The target is a PPOX class probable F420-dependent enzyme from Nocardia. Every structure and every binding effect described here is a computational inference, not an observation.

Target sequence: MFVTRPDPANRNRDAFGGVVQGMTAQTSDHPAAPVVDTGTEFGAKVAERLGRESVIWLTTVGPSGTPQPNPVWFQWRDGEFLLFSQPDKAKLRNIAHNPRVSLNLNSTESGGDVVVLTGTARIVEEWPSDEEIAAYTEKYTQGLVEINMTAAEFYAEYSVPVRITPNRLRGF

Starting binder, the first incumbent: MDESLKPNRINVAVIFAAVGKEVLKGMSREEIKEVVREYLPKMQPGVTEEMVDNYADLIIEILQ

Predicted starting complex, target first:
């Protein structure tokens, strides 16, 4: 018997003409599932990439409505992104206008290894903890050498912390 | 200076990754400006010639 009706409530296998491989939308009814769920193969791959990769593309939206992607340095820790901006940059004004953001890693040249997150950004006044700073500095030790900055110089110039709480992960 | 005109060194790190620091060291200032004209608009909107000049100067400073 070959007839299976699509279940309109099951979004993981439906109307896109494709399946997000090994990935469940993190908006499920199970309240404990994290957005990046390292209990899954895909979520563990994503967490590993977020720990290792230097750059993620942050897309913000200002009053014009045009999405504006930027490459940023970031720390992924405890289910949240932390990044630092210079003051008075467009991304900060955009976030103040509309806190909804998209984040994506680079795909392969032909469109594999897709990682996209959406979430809510906030510009925070409280400086991150010593543990968070140490982790960010450790991740970017070589990057700081490449741009001829000490960690102290970096935080003096990139003095505006931004936190992003993801609400959805998509990819394969 | 106008903070919107101040180069973002993270964008410079991305340019270094894309082009290579040793390649950029071999370039004249005008050649570095052409690299900046090619890459900076891919990373942000509203790129002006003043921004291009500021990025080229920063790249040269870092590479010295």
């Amino acid at each position: 018997m070959f007839v299976t009706r699509p279940d309109p409530a099951n979004r993981n296998r439906d109307a896109f003409g494709g399946v997000v491989q090994g990935m469940t939308a993190q908006t499920s009814d199970h309240p404990a599932a994290p957005v990046v769920d390292t209990g899954t193969e895909f979520g563990a791959k994503v967490a590993e990439r977020l720990g290792r990769e230097s750059v993620i593309w942050l897309t913000t939206v200002g009053p014009s409505g045009t999405p504006q992607p930027n490459p940023v340095w970031f720390q992924w820790r405890d289910g949240e992104f932390l990044l630092f901006s210079q003051p008075d940059k467009a991304k900060l004004r955009n976030i103040a206008h509309n806190p909804r953001v998209s984040l994506n890693l680079n795909s392969t040249e032909s469109g594999g290894d897709v990682v996209v997150l959406t979430g809510t950004a906030r510009i925070v006044e409280e400086w991150p903890s010593d543990e968070e700073i140490a982790a960010y500095t450790e991740k970017y030790t070589q990057g700081l050498v490449e741009i001829n900055m000490t960690a102290a110089e970096f935080y003096a110039e990139y003095s505006v912390p931004v936190r992003i709480t993801p609400n959805r992960l998509r990819g394969f | 200076m106008d903070e919107s005109l101040k180069p973002n060194r993270i964008n410079v790190a991305v340019i270094f990754a894309a082009v290579g620091k040793e390649v950029l060291k071999g370039m004249s200032r005008e050649e570095i400006k052409e690299v900046v004209r090619e890459y900076l608009p891919k990373m942000q909107p509203g790129v002006t010639e003043e921004m291009v000049d500021n990025y080229a100067d920063l790249i040269i400073e870092i590479l010295q």

## Step 1: I10W

The I10W variant looked like a far worse binder than the incumbent in the predictions. I10 sits in the binder's first helix, where its side chain lay against V72, W73, F154 and Y158 of the target, a largely aromatic patch. With tryptophan there, the modelling could not settle on a reliable placement, so no new contacts can be read. One inference is that the much larger side chain did not fit the space isoleucine had filled. I10 stayed.

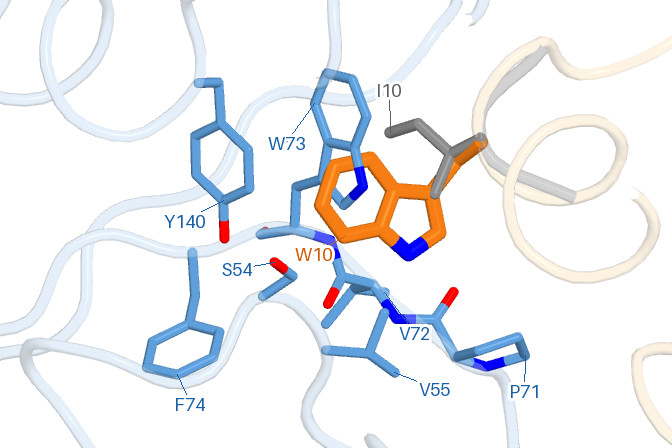
Close-up of I10W laid onto the earlier design's pose, with the old side chain in gray, the new one in orange and target residues including V72, W73 and Y140 in blue. Throughout, dashed lines are the polar contacts of just the one model drawn; the text goes by what most predictions agree on, which may be fewer bonds.

## Step 2: N8Q

Mutant: N8Q; classification: strongly affinity-reducing, as predicted. N8 belongs to the loop just before the first helix. In the incumbent it touched the target's Q86 and hydrogen-bonded to Y158. Glutamine carries the same amide group on a longer side chain, yet the model lost confidence in the whole arrangement. The extra length may have been the problem, since the chemistry was otherwise so similar. Asparagine was kept.

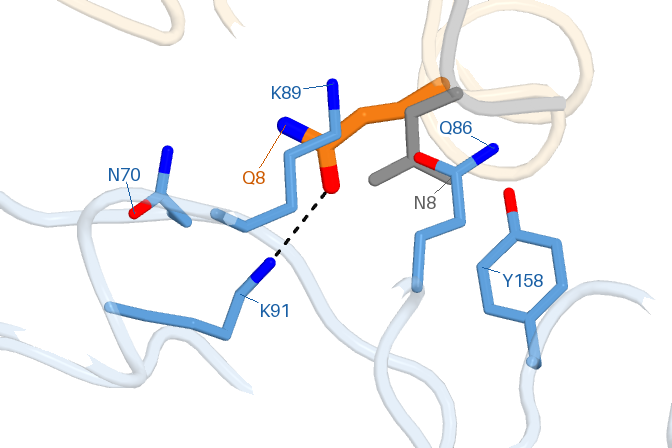
Close-up of N8Q, with target residues Q86, K89, K91 and Y158 among those drawn.

## Step 3: N8W, I10M and F16T

Together, N8W, I10M and F16T seemed to diminish predicted affinity severely. N8 and I10 held the contacts already described, with Q86 and Y158 and with the V72, W73, F154 and Y158 patch. F16, also in the first helix, only grazed the target's E146. The triple variant gave no trustworthy pose. Because the three substitutions came together, the loss cannot be assigned to any one of them, and none was carried forward.

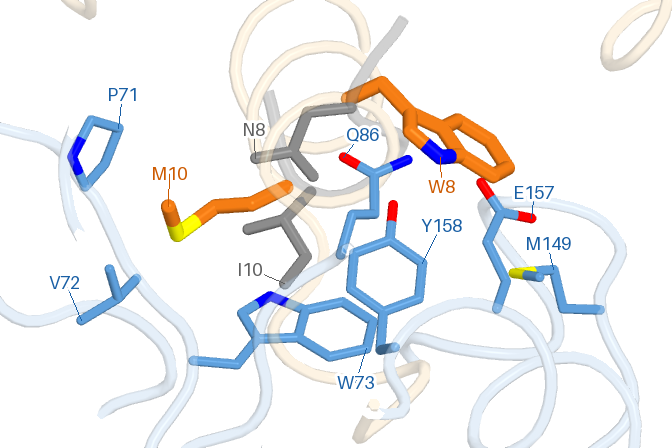
Close-up of I10M and N8W laid onto the earlier design's pose, with target residues W73, Q86, E157 and Y158 among those drawn.

## Step 4: N8Q, I10F and I62V

The variant combining N8Q, I10F and I62V showed far poorer predicted binding. I62, in the last helix, had rested against the target's I147 and N148, and valine would have kept it greasy but slightly smaller. Once more the complex could not be placed with confidence. N8Q had already done badly by itself, which may be enough to account for this result, so I10F and I62V cannot be judged from it. The incumbent was unchanged.

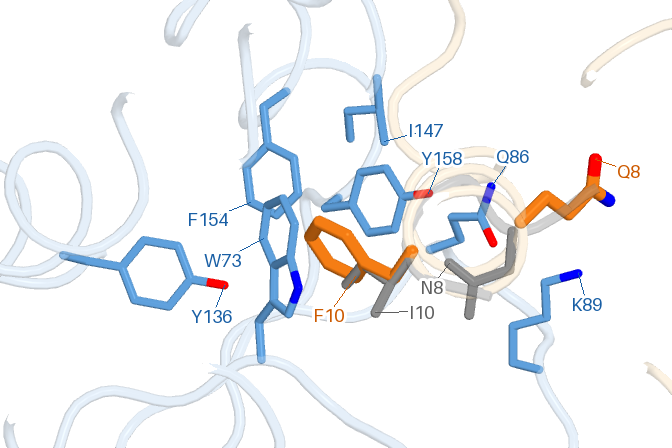
Close-up of I10F and N8Q laid onto the earlier design's pose, with target residues W73, Q86, F154 and Y158 among those drawn.

## Step 5: N8D, K42L and P45D

The variant with N8D, K42L and P45D looked like a better binder than the incumbent, by prediction. At position 8, aspartate kept the hydrogen bond to the target's Y158 and added a salt bridge to K91, while the contact with Q86 dropped away. K42 in the third helix and P45 in the loop after it had made only slight contact with W57 and Q68, and their replacements did the same. The new charge pairing is a plausible reason for the gain, though the three changes were never separated. All three were carried forward.

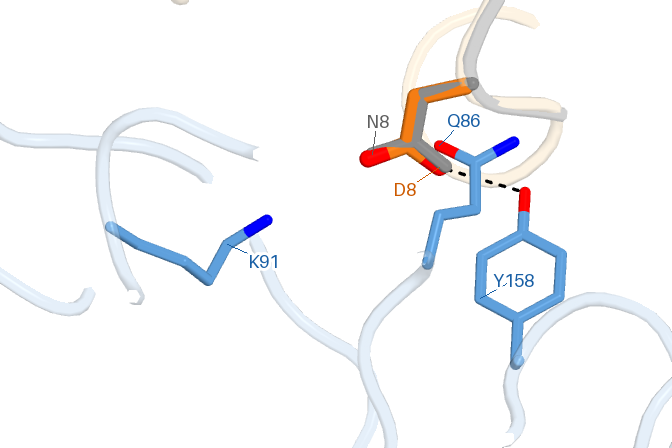
Close-up of N8D, with target residues Q86, K91 and Y158.

## Step 6: E3L

Mutant: E3L; classification: affinity-neutral, as predicted. E3 lies in the loop near the start of the binder, where it rested against the target's D88. Leucine occupied the same spot and touched the same residue. Glutamate had no favorable charge partner here, only an acidic neighbor, so losing its charge may have cost little. With nothing gained, E3 remained in the incumbent.

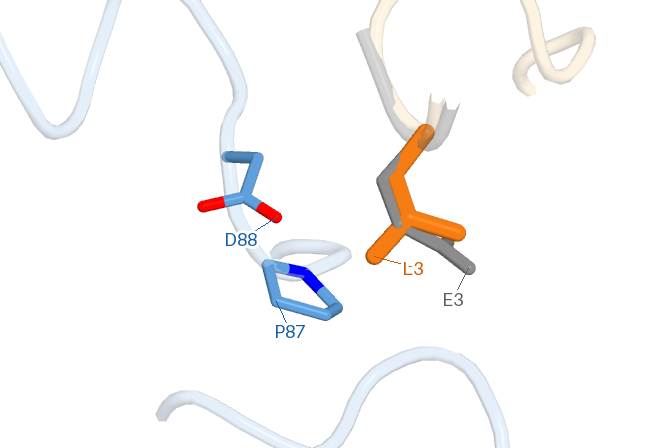
Close-up of E3L, with target residues P87 and D88.

## Step 7: M43I

M43I seemed to diminish predicted affinity by a wide margin. M43, in the third helix, lay against W57 and P71 of the target. Isoleucine touched both of them, and the backbone at this position also hydrogen-bonded to N70. On paper that contact list is no poorer than before, so it does not explain the size of the drop. Methionine stayed.

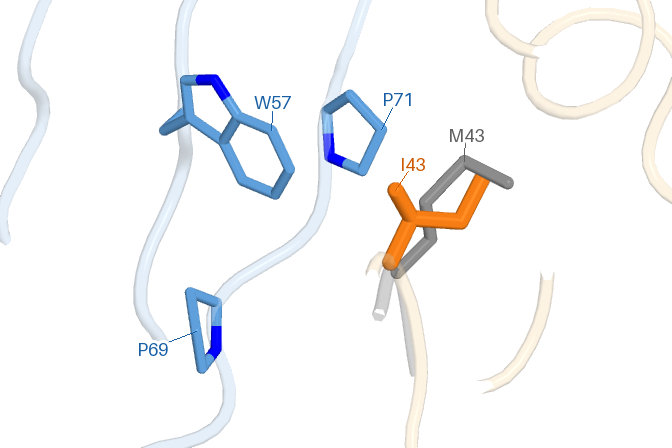
Close-up of M43I, with target residues W57, P69 and P71.

## Step 8: M43V

The M43V variant showed poorer predicted binding, a plain loss rather than a collapse. Valine, like methionine, met the target's W57 and P71. A possible reason is size: valine is smaller and offers less greasy surface to a tryptophan and a proline. The contacts alone do not settle it. M43 was retained.

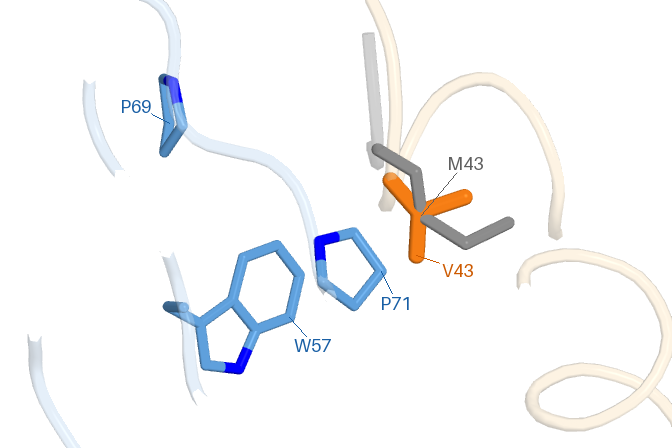
Close-up of M43V, with target residues W57, P69 and P71.

## Step 9: N11I, D45A and E61K

The variant carrying N11I, D45A and E61K looked like a worse binder than the incumbent, again by prediction. N11, in the first helix, had brushed the target's P71, and isoleucine lost that touch. D45 and its alanine replacement both sat at the edge of Q68, while E61, in the last helix, had no lasting contact before or after. These small differences do not identify a culprit, and the three changes cannot be told apart. The incumbent kept N11, D45 and E61.

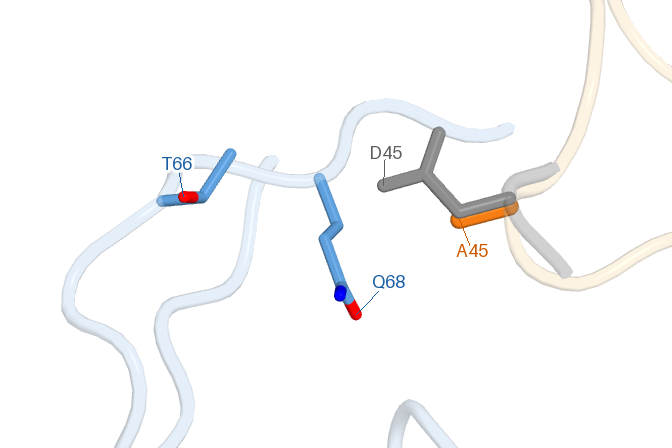
Close-up of D45A, with target residues T66 and Q68.

## Step 10: A13F

Mutant: A13F; classification: affinity-enhancing, as predicted. A13 faces the target from the first helix but had only skimmed W73 and I147. Phenylalanine reached S54, V55, W73, G143, E146 and I147, although I10 gave up its contact with F154. The likely reason is that a large aromatic side chain filled a partly greasy pocket that alanine was too small to use. F13 joined the incumbent.

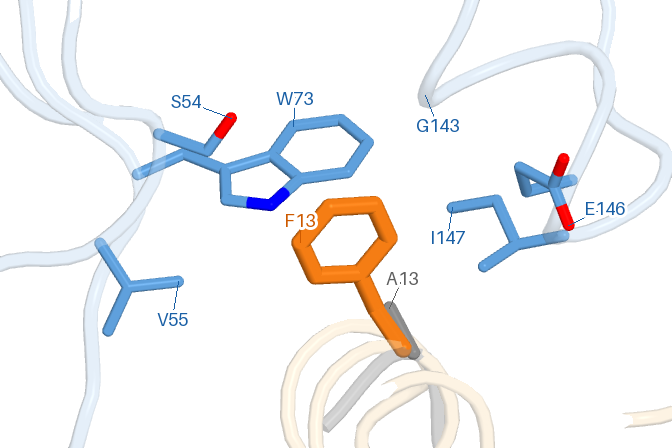
Close-up of A13F, with target residues S54, V55, W73, G143, E146 and I147.

## Step 11: K21Y

K21Y seemed to diminish predicted affinity. K21, in the second helix, formed a salt bridge with the target's E146 and a hydrogen bond to that residue's backbone. Tyrosine made no lasting contact with the target, and F13 also lost its touch on E146. Tyrosine is uncharged at ordinary pH, so it could not replace the salt bridge, which probably contributed to the loss. Lysine stayed.

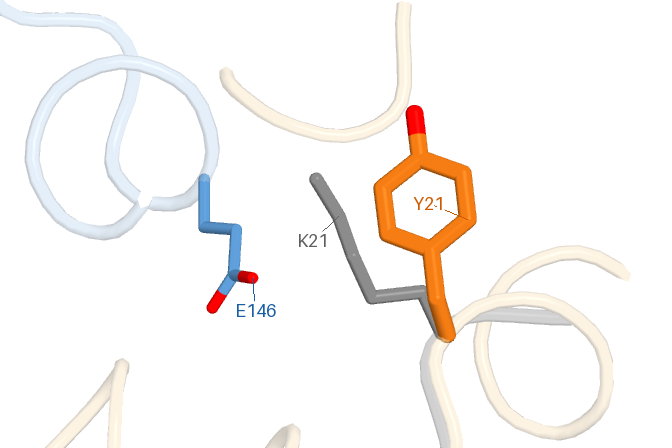
Close-up of K21Y, with target residue E146.

## Step 12: F13I

The F13I variant showed far poorer predicted binding. Isoleucine still met W73, E146 and I147 of the target, but it no longer reached S54, V55 or G143. K21's hydrogen bond to the backbone of E146 disappeared as well. Isoleucine is greasy but smaller than phenylalanine and not aromatic, which may explain why it filled the pocket less completely. F13 was kept.

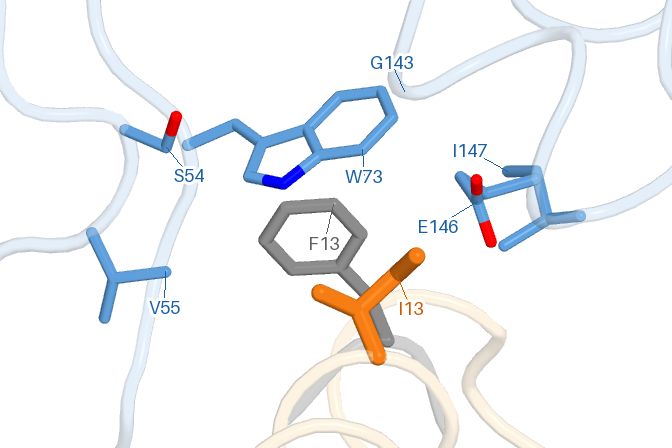
Close-up of F13I, with target residues S54, V55, W73, G143, E146 and I147.

## Step 13: E22S

The E22S variant looked like neither a better nor a worse binder than the incumbent in the predictions. E22 is in the second helix, and neither glutamate nor serine held any lasting contact with the target. Swapping a charged side chain for a small polar one so far from the interface would be expected to matter little. E22 remained.

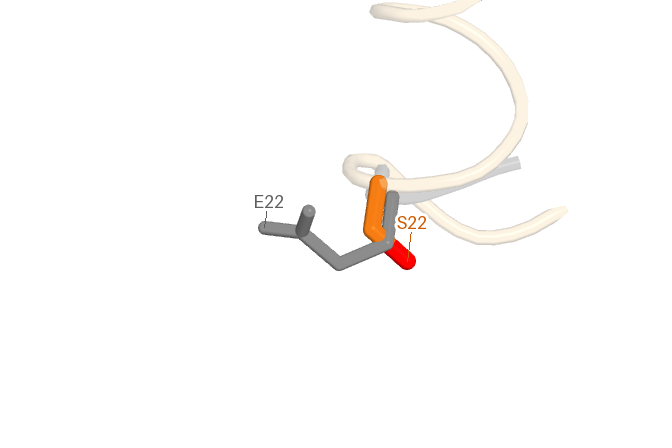
Close-up of E22S, with no target residue near enough to be drawn.

## Step 14: S4P

Mutant: S4P; classification: affinity-enhancing, as predicted. S4, in the opening loop, had just brushed K89 of the target. Proline lay against both D88 and K89, and its neighbors shifted. E3 left D88 to touch A90 and hydrogen-bond to its backbone, D8 regained contact with Q86, and K6 lost a backbone hydrogen bond to K89. Proline restricts the backbone, so it may have helped hold the loop in a useful shape. P4 was carried forward.

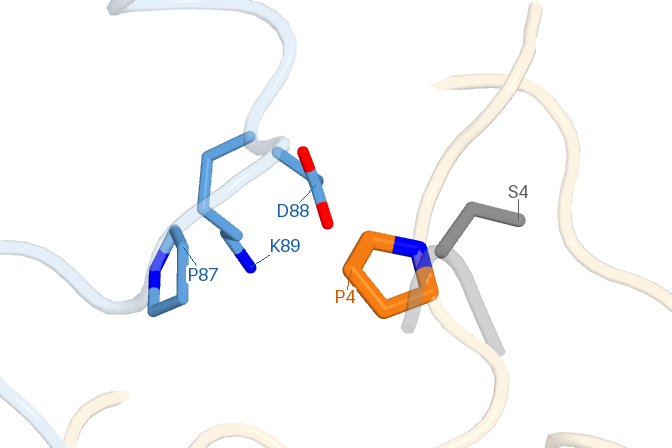
Close-up of S4P, with target residues P87, D88 and K89.

## Step 15: E3N

E3N seemed to diminish predicted affinity. In the updated incumbent, E3 formed a salt bridge with the target's K89, hydrogen-bonded to the backbone of A90 and touched A90 itself. Asparagine kept none of this. P4 and D8 also lost contacts with K89, while K6 recovered its backbone hydrogen bond there. Asparagine has no charge to pair with a lysine, a likely part of the loss. E3 stayed.

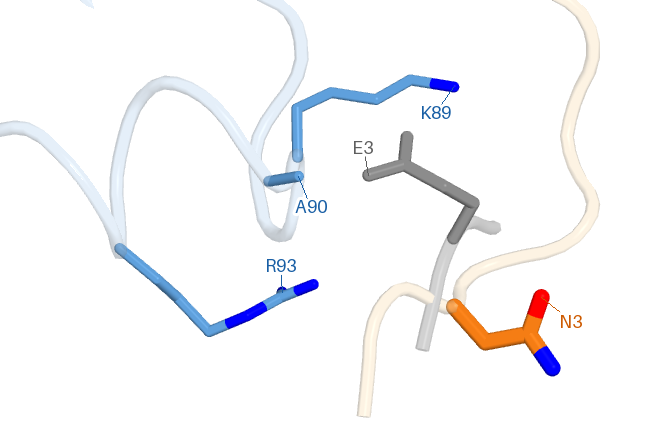
Close-up of E3N, with target residues K89, A90 and R93.

## Step 16: E3L

The E3L variant showed poorer predicted binding this time, though the same substitution had been neutral before S4P. Leucine merely grazed D88, giving up the glutamate's links to K89 and A90. D8 lost its salt bridge with K89 too. The inference is that position 3 came to depend on negative charge only once the loop had shifted, a reminder that a substitution's effect depends on its surroundings. E3 was retained.

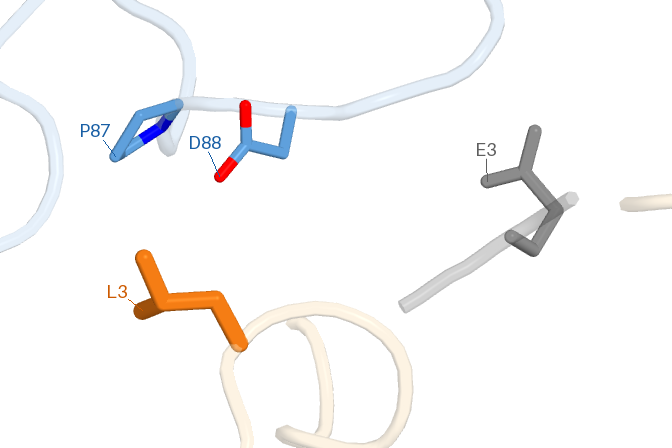
Close-up of E3L, with the old binder laid onto the new pose and target residues P87 and D88.

## Step 17: P7I, D8S and I10M

The variant with P7I, D8S and I10M looked like a far worse binder than the incumbent, as modelled. P7, in the loop, made a backbone hydrogen bond to the target's Q86. D8 touched Q86, paired with K89 and hydrogen-bonded to Y158, while I10 covered V72, W73, F154 and Y158. No dependable pose emerged for the triple variant. Serine cannot supply aspartate's charge, which may have hurt, but the three effects cannot be separated. The incumbent held.

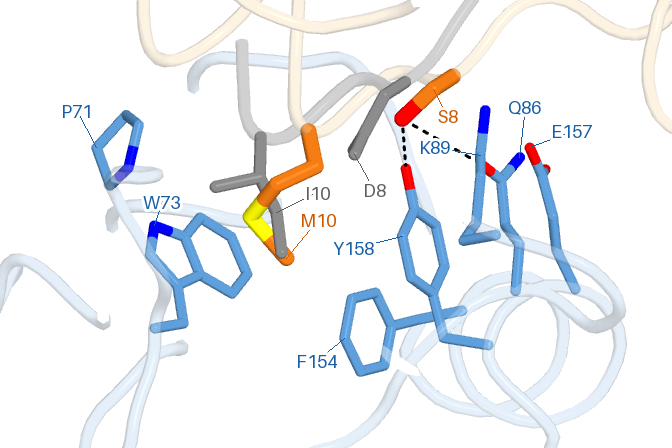
Close-up of I10M and D8S, with target residues W73, Q86, K89 and Y158 among those drawn.

## Step 18: N11Q

Mutant: N11Q; classification: affinity-reducing, as predicted. N11 had only skimmed P71 of the target, and glutamine skimmed P71 and N70. The visible losses were elsewhere: E3 came away from A90, and D8 lost both its contact with Q86 and its salt bridge with K89. How a slightly longer side chain in the helix would cause this is not clear from the contacts. N11 stayed.

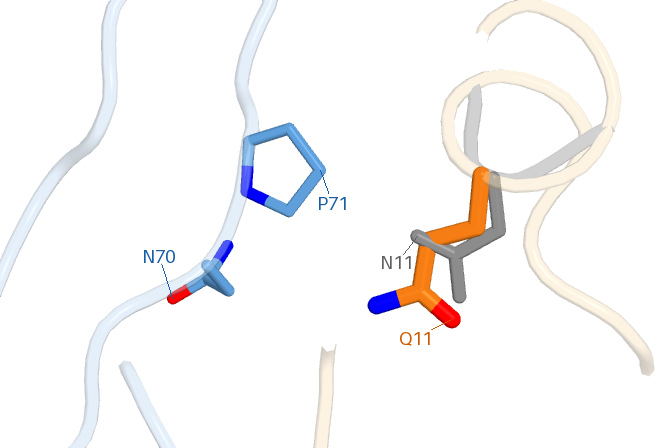
Close-up of N11Q, with target residues N70 and P71.

## Step 19: S28T

S28T seemed to leave predicted affinity intact. S28 sits in a loop away from the interface, and neither serine nor threonine made lasting contact with the target. The two are also chemically alike, both small and carrying a hydroxyl group. S28 was kept.

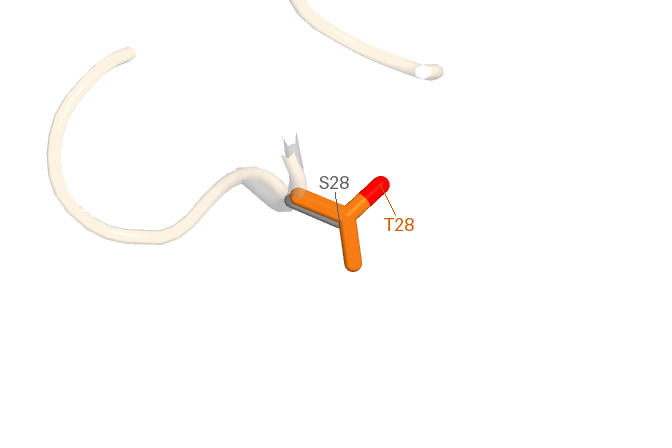
Close-up of S28T, with no target residue near enough to be drawn.

## The final design

The best design overall was the incumbent from S4P, which also carried N8D, K42L, P45D and A13F. It was predicted to bind far better than the starting binder.

Final binder: MDEPLKPDRINVFVIFAAVGKEVLKGMSREEIKEVVREYLPLMQDGVTEEMVDNYADLIIEILQ

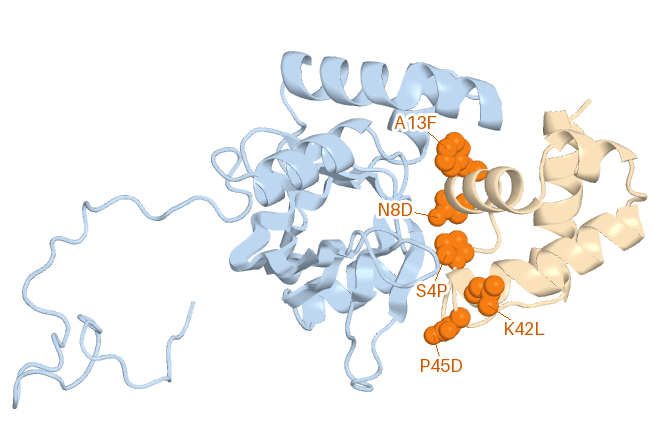
The whole final complex, with the target in pale blue, the binder in pale orange and the side chains that differ from the start as orange spheres.

## What this target wants from a binder

The predictions favor a binder that combines a charged opening loop with a greasy first helix. In the loop, acidic side chains at positions 3 and 8 suit the target's K89, with Y158 offering D8 a hydrogen bond. Both replacements for E3 were costly once P4 was in place. At position 8, glutamine did badly alone, while the case for aspartate is good but rests on combined changes. Proline at position 4 is favored by a direct test.

On the first helix, position 13 wants a large aromatic side chain: phenylalanine beat both alanine and isoleucine in the pocket around W73 and I147. Isoleucine is the safest choice at position 10. Tryptophan failed there alone, while methionine and phenylalanine were tried only alongside other changes. N11 is best left alone, although the contacts do not say why.

Farther along, a positive charge at position 21 suits E146, and methionine at position 43 outperformed both isoleucine and valine against W57 and P71. Positions 22 and 28, away from the interface, tolerated the changes tried. What the predictions advise against is oversized side chains at position 10, loss of charge at positions 3 and 21, and shrinking the side chain at position 13.